Nanobody variants against a Ruminococcus cofactor biosynthesis protein

The target is the dinitrogenase iron-molybdenum cofactor biosynthesis protein from Ruminococcus.

Target sequence: MIYKIAFASSDGENINEHFGAAKKFYIAEIDTEKDDYDIGGHVDVKPSCNGGQHEVSGFAAALDALGDVSAVVAQRAGPGAKKYIEEQGIRVYQIPLSIEQALCLLMEEKQWEVDKWRSHTKN

Starting nanobody, numbered sequentially along the chain: QVQLQESGGGLVQPGGSLRLSCAASGFSMRALAMSWVRQAPGEGREWVSYINVFTGATYYADSVKGRFTIARDNVKNTLYLLMDSLKSDDTAVYYCARSTNLNPVEYYLDDFDVWGQGTQVTVSS

In silico complex, binder last:
Amino acid sequence: MIYKIAFASSDGENINEHFGAAKKFYIAEIDTEKDDYDIGGHVDVKPSCNGGQHEVSGFAAALDALGDVSAVVAQRAGPGAKKYIEEQGIRVYQIPLSIEQALCLLMEEKQWEVDKWRSHTKN
Amino acid sequence: QVQLQESGGGLVQPGGSLRLSCAASGFSMRALAMSWVRQAPGEGREWVSYINVFTGATYYADSVKGRFTIARDNVKNTLYLLMDSLKSDDTAVYYCARSTNLNPVEYYLDDFDVWGQGTQVTVSS
């Protein structure tokens, strides 16, 4: 099974962006059967909190750009963004570490097994 | 099944000490972050203490700093709250909770995705 995670990052190494301010998300794919991962690249997005007038539509546009991710990881996510994302069945993690450290943490605990009762019903 | 179960509450005199335990099942305490949160009668929930799994750093609310100690035993998969110099203001139901937010000193109650049932602590002469 492939568990997809989007990381809010300006440099591809550190989780250093607020969800609403991030211009890039790096997509990792975890093979839960082989217990390994691959980072295939990044997705460019418009920051969803710029100016503030249409934040909900900005969150939707950002999530559409990310595709079928199971989780989003940012340094921080405001309550509105977190609520919106989780209502779509996508887990939000706020982890101020490197992408590698976060992947090690999430994979070591097999977090996808904990999340599956809260994830997409279509899977 | 993912569960948290608190124990160790009870009645204690002012100035006394108590140790609360929180046993986790279905997940490892090493995963993310753990907190103690309390709720006094007729009040909202108040964050008490937090431990960051990755850094090991601990944080405390000003009202308990210097009196309470959060600790974790990864072998027993158990979180502890060691409470000293208890005051009547500490009377509350104490909950342990797991958080997916690893930022220091920041917590939102809706960041906690697993809650225990709570254990009553009563400080009364």

All structures and outcomes here come from computation, and none has been measured.

1. Q: How should the nanobody mutant R30->Q, L32->S, F54->I rank against the starting design, our first reference? A: Far below it in predicted binding. In the reference, F54 in CDR2 rests against target L97 and Q101, while R30 and L32 in CDR1 only graze the area around target L105. The mutant cannot be placed reliably on the target. Losing the aromatic ring may matter, but the three edits cannot be judged separately.

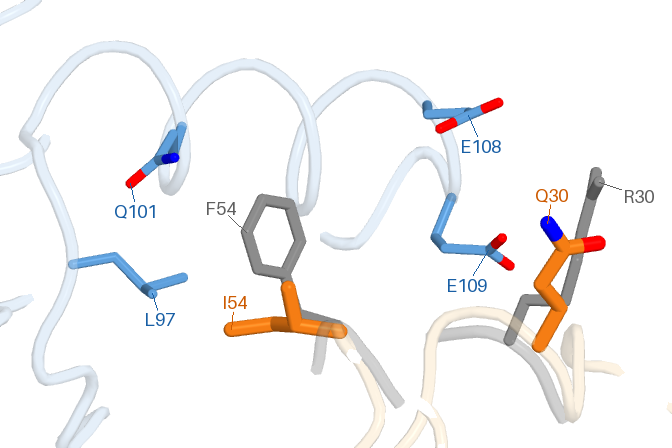
F54->I and R30->Q are laid onto the earlier design's pose near target L97, Q101, E108 and E109, with old side chains gray, new ones orange and target residues blue. Dashes in these pictures mark polar contacts in a single prediction; the text goes by what most predictions agree on, which may be fewer bonds.

2. Q: My budget only covers mutants that improve binding. Does M29->L qualify? A: It doesn't; predicted binding goes down. M29 in CDR1 has no lasting contact with the target, and the leucine mutant's placement is uncertain, so the contacts don't explain the loss.

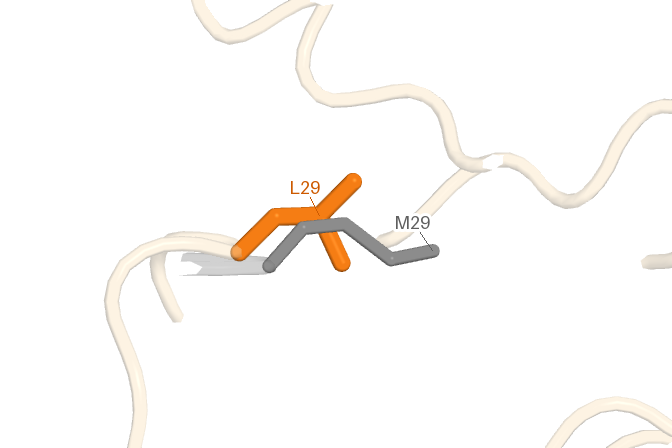
M29->L is shown with no target residue close enough to draw.

3. Q: What does R98->Y do to affinity for the target? A: It reduces predicted affinity. R98 in CDR3 lies near target R91, so removing its positive charge might seem helpful, yet the tyrosine mutant has no dependable binding geometry. Arginine may contribute something that outweighs the repulsion, or the ring may fit poorly.

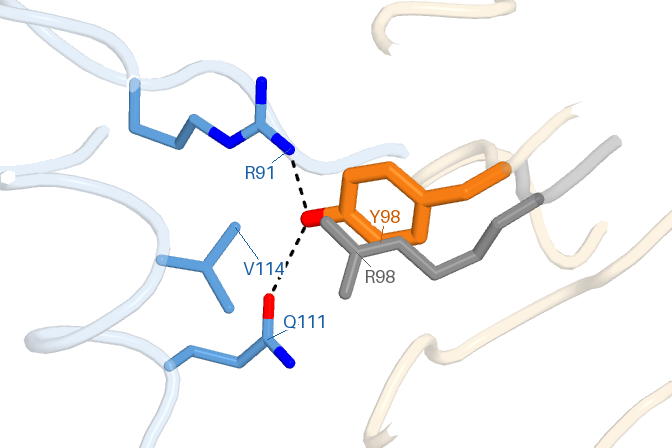
R98->Y is shown with target R91, Q111 and V114.

4. Q: Where does D111->Y rank against the reference? A: Far below it in computed binding. D111 in CDR3 forms a salt bridge with target K82 and a hydrogen bond to target Q94. The mutant's contacts cannot be assigned, but a bulky, neutral ring cannot keep the salt bridge and probably suits this polar spot badly.

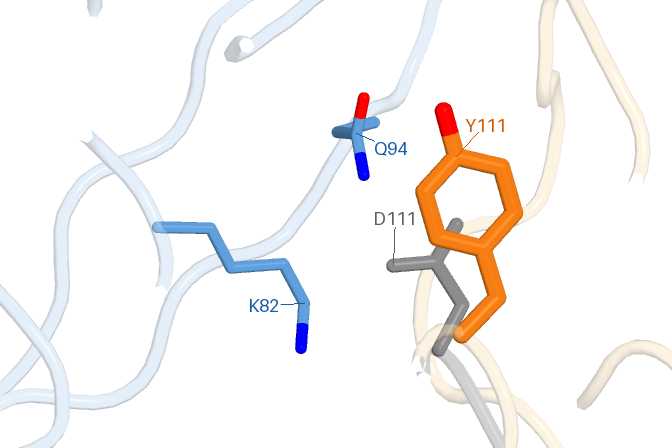
D111->Y is laid onto the earlier design's pose beside target K82 and Q94.

5. Q: Does Y108->F qualify as an improvement? A: It doesn't; modelled binding drops. Y108 in CDR3 lies against target P79. Phenylalanine keeps the ring, yet no convincing complex emerges. This suggests a role for the hydroxyl, though the contacts don't reveal one.

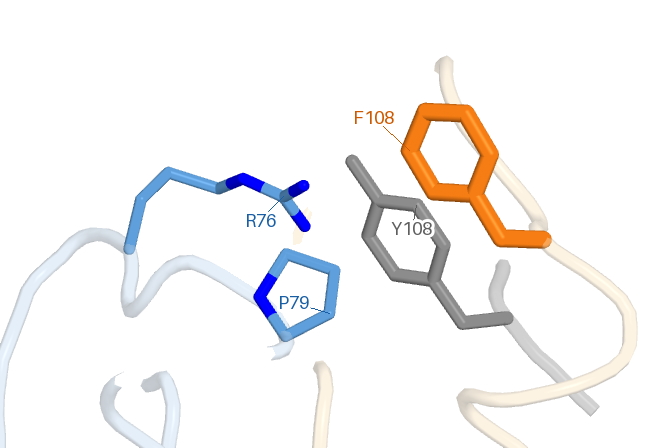
Y108->F is shown with target R76 and P79.

6. Q: How does V105->E affect affinity? A: It raises predicted affinity, and this mutant becomes the reference. Neither valine nor glutamate at this CDR3 position touches the target consistently, so the contacts leave the gain unexplained. An indirect effect on the loop's shape or charge is possible.

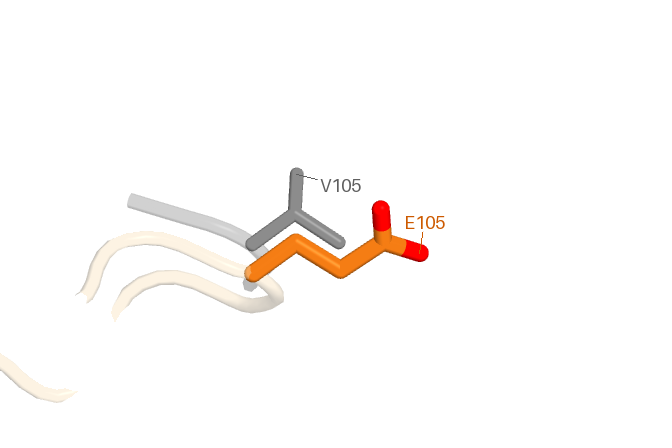
V105->E is shown with no target residue near enough to include.

7. Q: How should V53->G, F54->Y, Y107->F be ranked against the reference? A: Far above it in predicted binding, so all three edits join E105 in the new reference. Before the change, F54 in CDR2 touches target L97; Y54 reaches both L97 and L105. Covering more of this hydrophobic patch plausibly helps. Binder positions 53 in CDR2 and 107 in CDR3 have no persistent target contact before or after, but they could influence loop shape, so no single edit earns the credit.

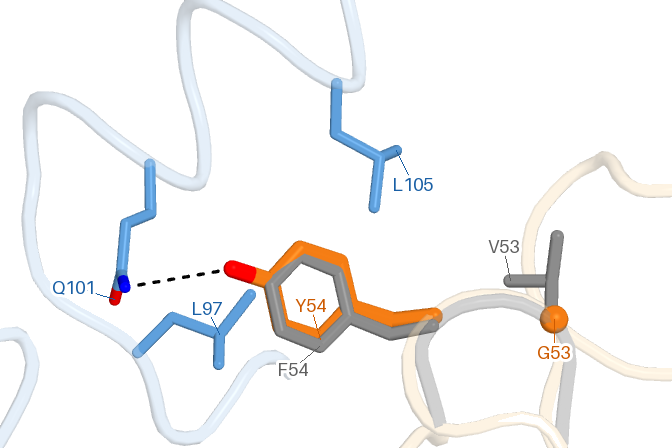
F54->Y and V53->G are shown with target L97, Q101 and L105.

8. Q: Is L32->F, N103->D, E106->T worth a place in a budget reserved for better binding? A: No; expected binding falls sharply. In the reference, L32 leans on target Y93. In CDR3, N103 hydrogen-bonds to target R76 and the backbone of target Q75, and E106 forms a salt bridge with that same arginine. The mutant has no trustworthy placement. Aspartate lacks asparagine's side-chain hydrogen-bond donor, threonine lacks glutamate's charge and phenylalanine needs more room than leucine, so any of them could contribute.

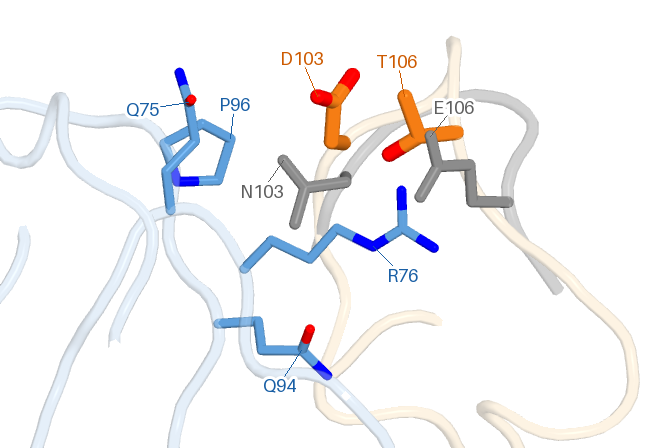
N103->D and E106->T are shown with target Q75, R76, Q94 and P96.

9. Q: Excuse the basic question, but what does E106->D do to affinity? A: It lowers computed affinity. Aspartate keeps the salt bridge with target R76, but another, between binder R98 and target D115, disappears. Reaching the same partner with a shorter side chain may shift CDR3.

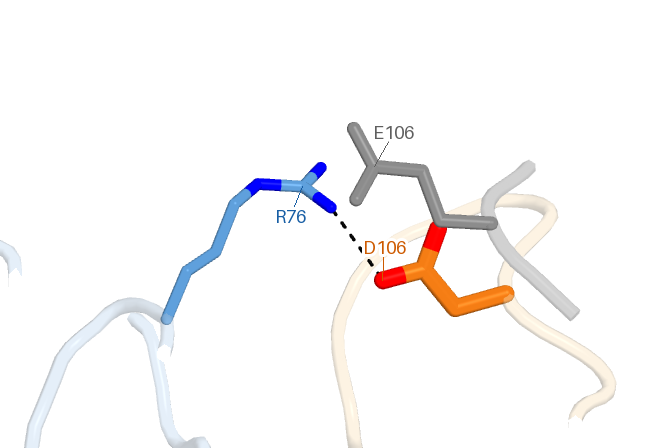
E106->D is shown with target R76.

10. Q: Where does G26->W, E106->W, D110->W stand against the reference? A: Far below it in modelled binding. In CDR3, W106 lies against target R76 without the former salt bridge, and W110 rests on target P79, whereas D110 makes a backbone hydrogen bond to target K82. In CDR1, W26 skims target V114, as glycine does, and also brushes target W117. Binder R98 loses its salt bridge with target D115, though binder D113 also escapes that residue's like charge. Taken together, the large rings seem a poor trade for the polar contacts.

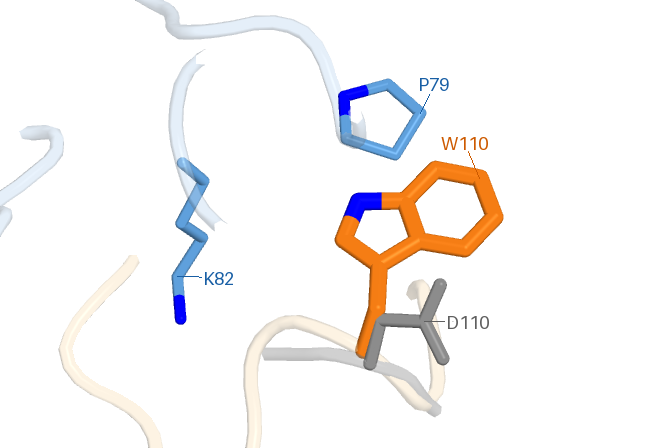
D110->W is shown with target P79 and K82.

11. Q: If I only pay for improvements, does R30->K, N101->S, N103->H qualify? A: It doesn't; predicted binding drops steeply. R30 forms a salt bridge with target E109 in the reference, while K30, though still positive, merely grazes target E108. In CDR3, S101 touches target Q94 as asparagine does. H103 keeps its contacts with target R76 and P96 but loses the hydrogen bond to the backbone of target Q75. The two lost polar links are plausible causes, though neither is isolated here.

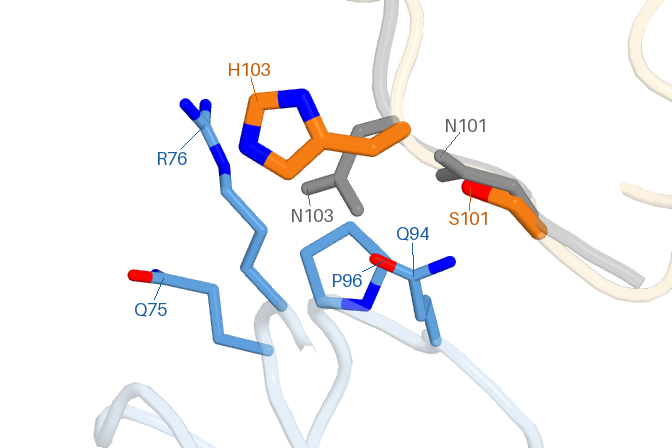
N103->H and N101->S are shown with target Q75, R76, Q94 and P96.

12. Q: What happens to affinity with R30->E, Y54->R, N103->R? A: It is predicted to fall greatly. E30 puts a negative charge where arginine pairs with target E109, and the contact vanishes. R54 keeps target L97 but loses L105. R103 retains only target P96, perhaps repelled by target R76. Elsewhere, binder V2, L32 and R98 gain contacts with target W117, L105 and Q111, respectively, while binder F27 leaves target V114 and binder R98 parts from target R91 and D115. The new contacts apparently do not compensate.

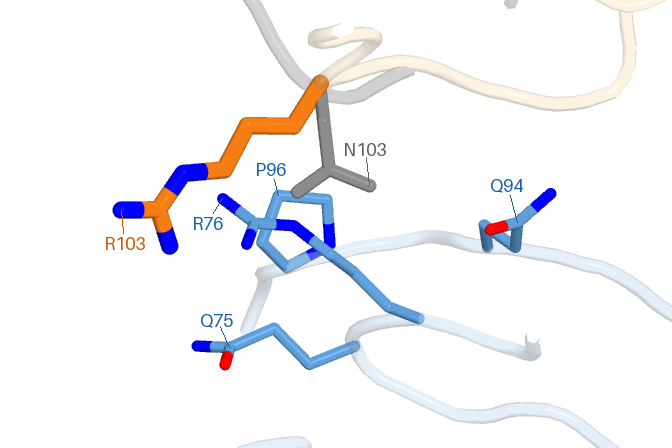
N103->R is shown with target Q75, R76, Q94 and P96.

13. Q: How does R30->L rank against the reference? A: Below it in predicted binding. Leucine only brushes target E109 and cannot form arginine's salt bridge. Binder Y108 gains contact with target P79, evidently without making up the difference. This single edit supports the idea that the charge pair is useful.

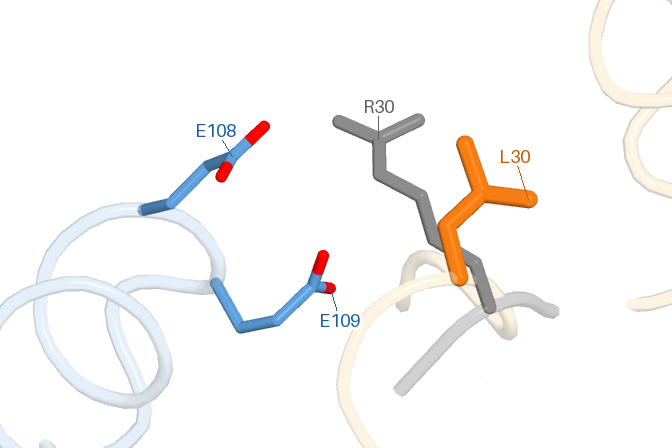
R30->L is shown with target E108 and E109.

14. Q: Does N101->K make the cut for improved binding? A: It doesn't; computed binding is much weaker. N101 sits against target Q94, and its neighbours, binder T100 and L102, pair their backbones with that residue. The mutant's position on the target is unresolved, but a long, charged side chain may disturb this close pairing.

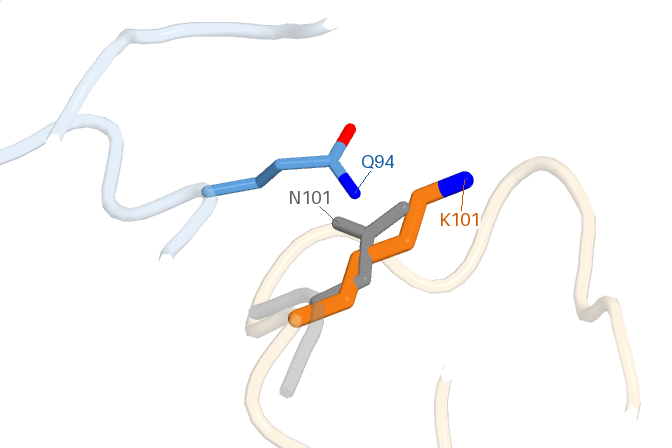
N101->K is shown with target Q94.

15. Q: What do G26->D, R30->S and N101->S together do to affinity? A: They greatly reduce predicted affinity. D26 loses glycine's slight contact with target V114, S30 gives up the salt bridge with target E109, and S101 still meets target Q94. Binder F27 also leaves target V114, while binder R98 moves from target R91 and D115 to hydrogen-bond with target Q111. A loosened CDR1 may be responsible, although the edits are not separated.

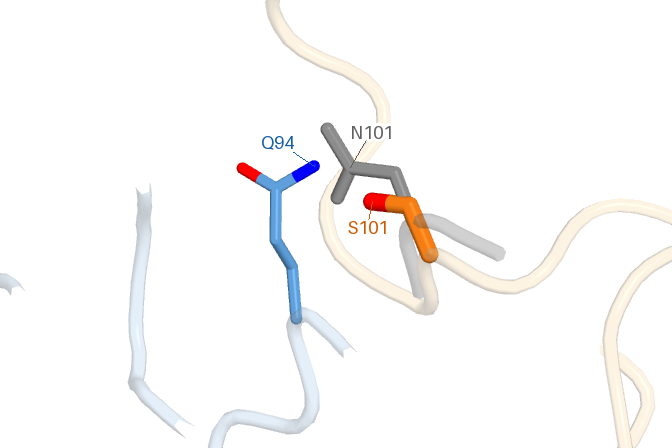
N101->S is shown with target Q94.

The best design overall is mutant 7, carrying V53->G, F54->Y, V105->E and Y107->F. Its predicted binding is far better than the start's, and its interface is modelled with moderate confidence.

Final sequence: QVQLQESGGGLVQPGGSLRLSCAASGFSMRALAMSWVRQAPGEGREWVSYINGYTGATYYADSVKGRFTIARDNVKNTLYLLMDSLKSDDTAVYYCARSTNLNPEEFYLDDFDVWGQGTQVTVSS

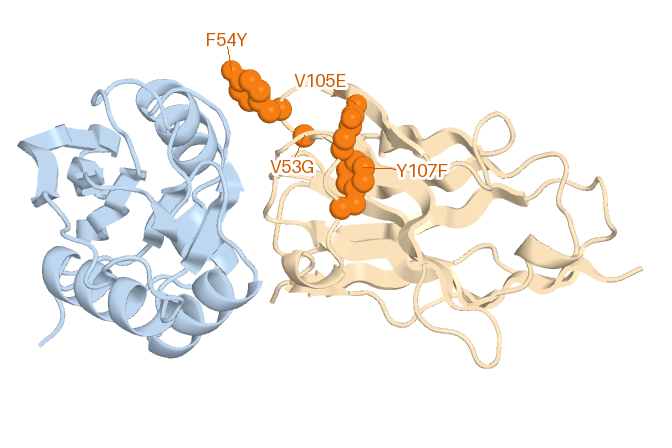
The whole final complex is shown with the target pale blue, the binder pale orange and the side chains that differ from the start as orange spheres.

What does this target want from a binder? The predictions favor a CDR3 that runs along the target's strand, with binder T100 and L102 bonding backbone to backbone with target Q94 and asparagine between them at 101. Around this core they favor polar side chains of the appropriate length: N103 for target Q75 and R76, glutamate at 106 for target R76, D110 and D111 near target K82 and Q94, and D113 opposite target R91.

Toward the target's helices, the predictions favor arginine at binder positions 30 and 98, paired with target E109 and D115, and an aromatic side chain at 54 over target L97 and L105. Tyrosine there is supported only together with G53 and F107, while E105 helps on its own without a lasting contact.

The predictions argue against shortening binder E106, putting lysine at 101 or tyrosine at 98 or 111, and combining edits that trade polar contacts for bulk or reversed charge. Even the mild edits M29->L and Y108->F are predicted to weaken binding.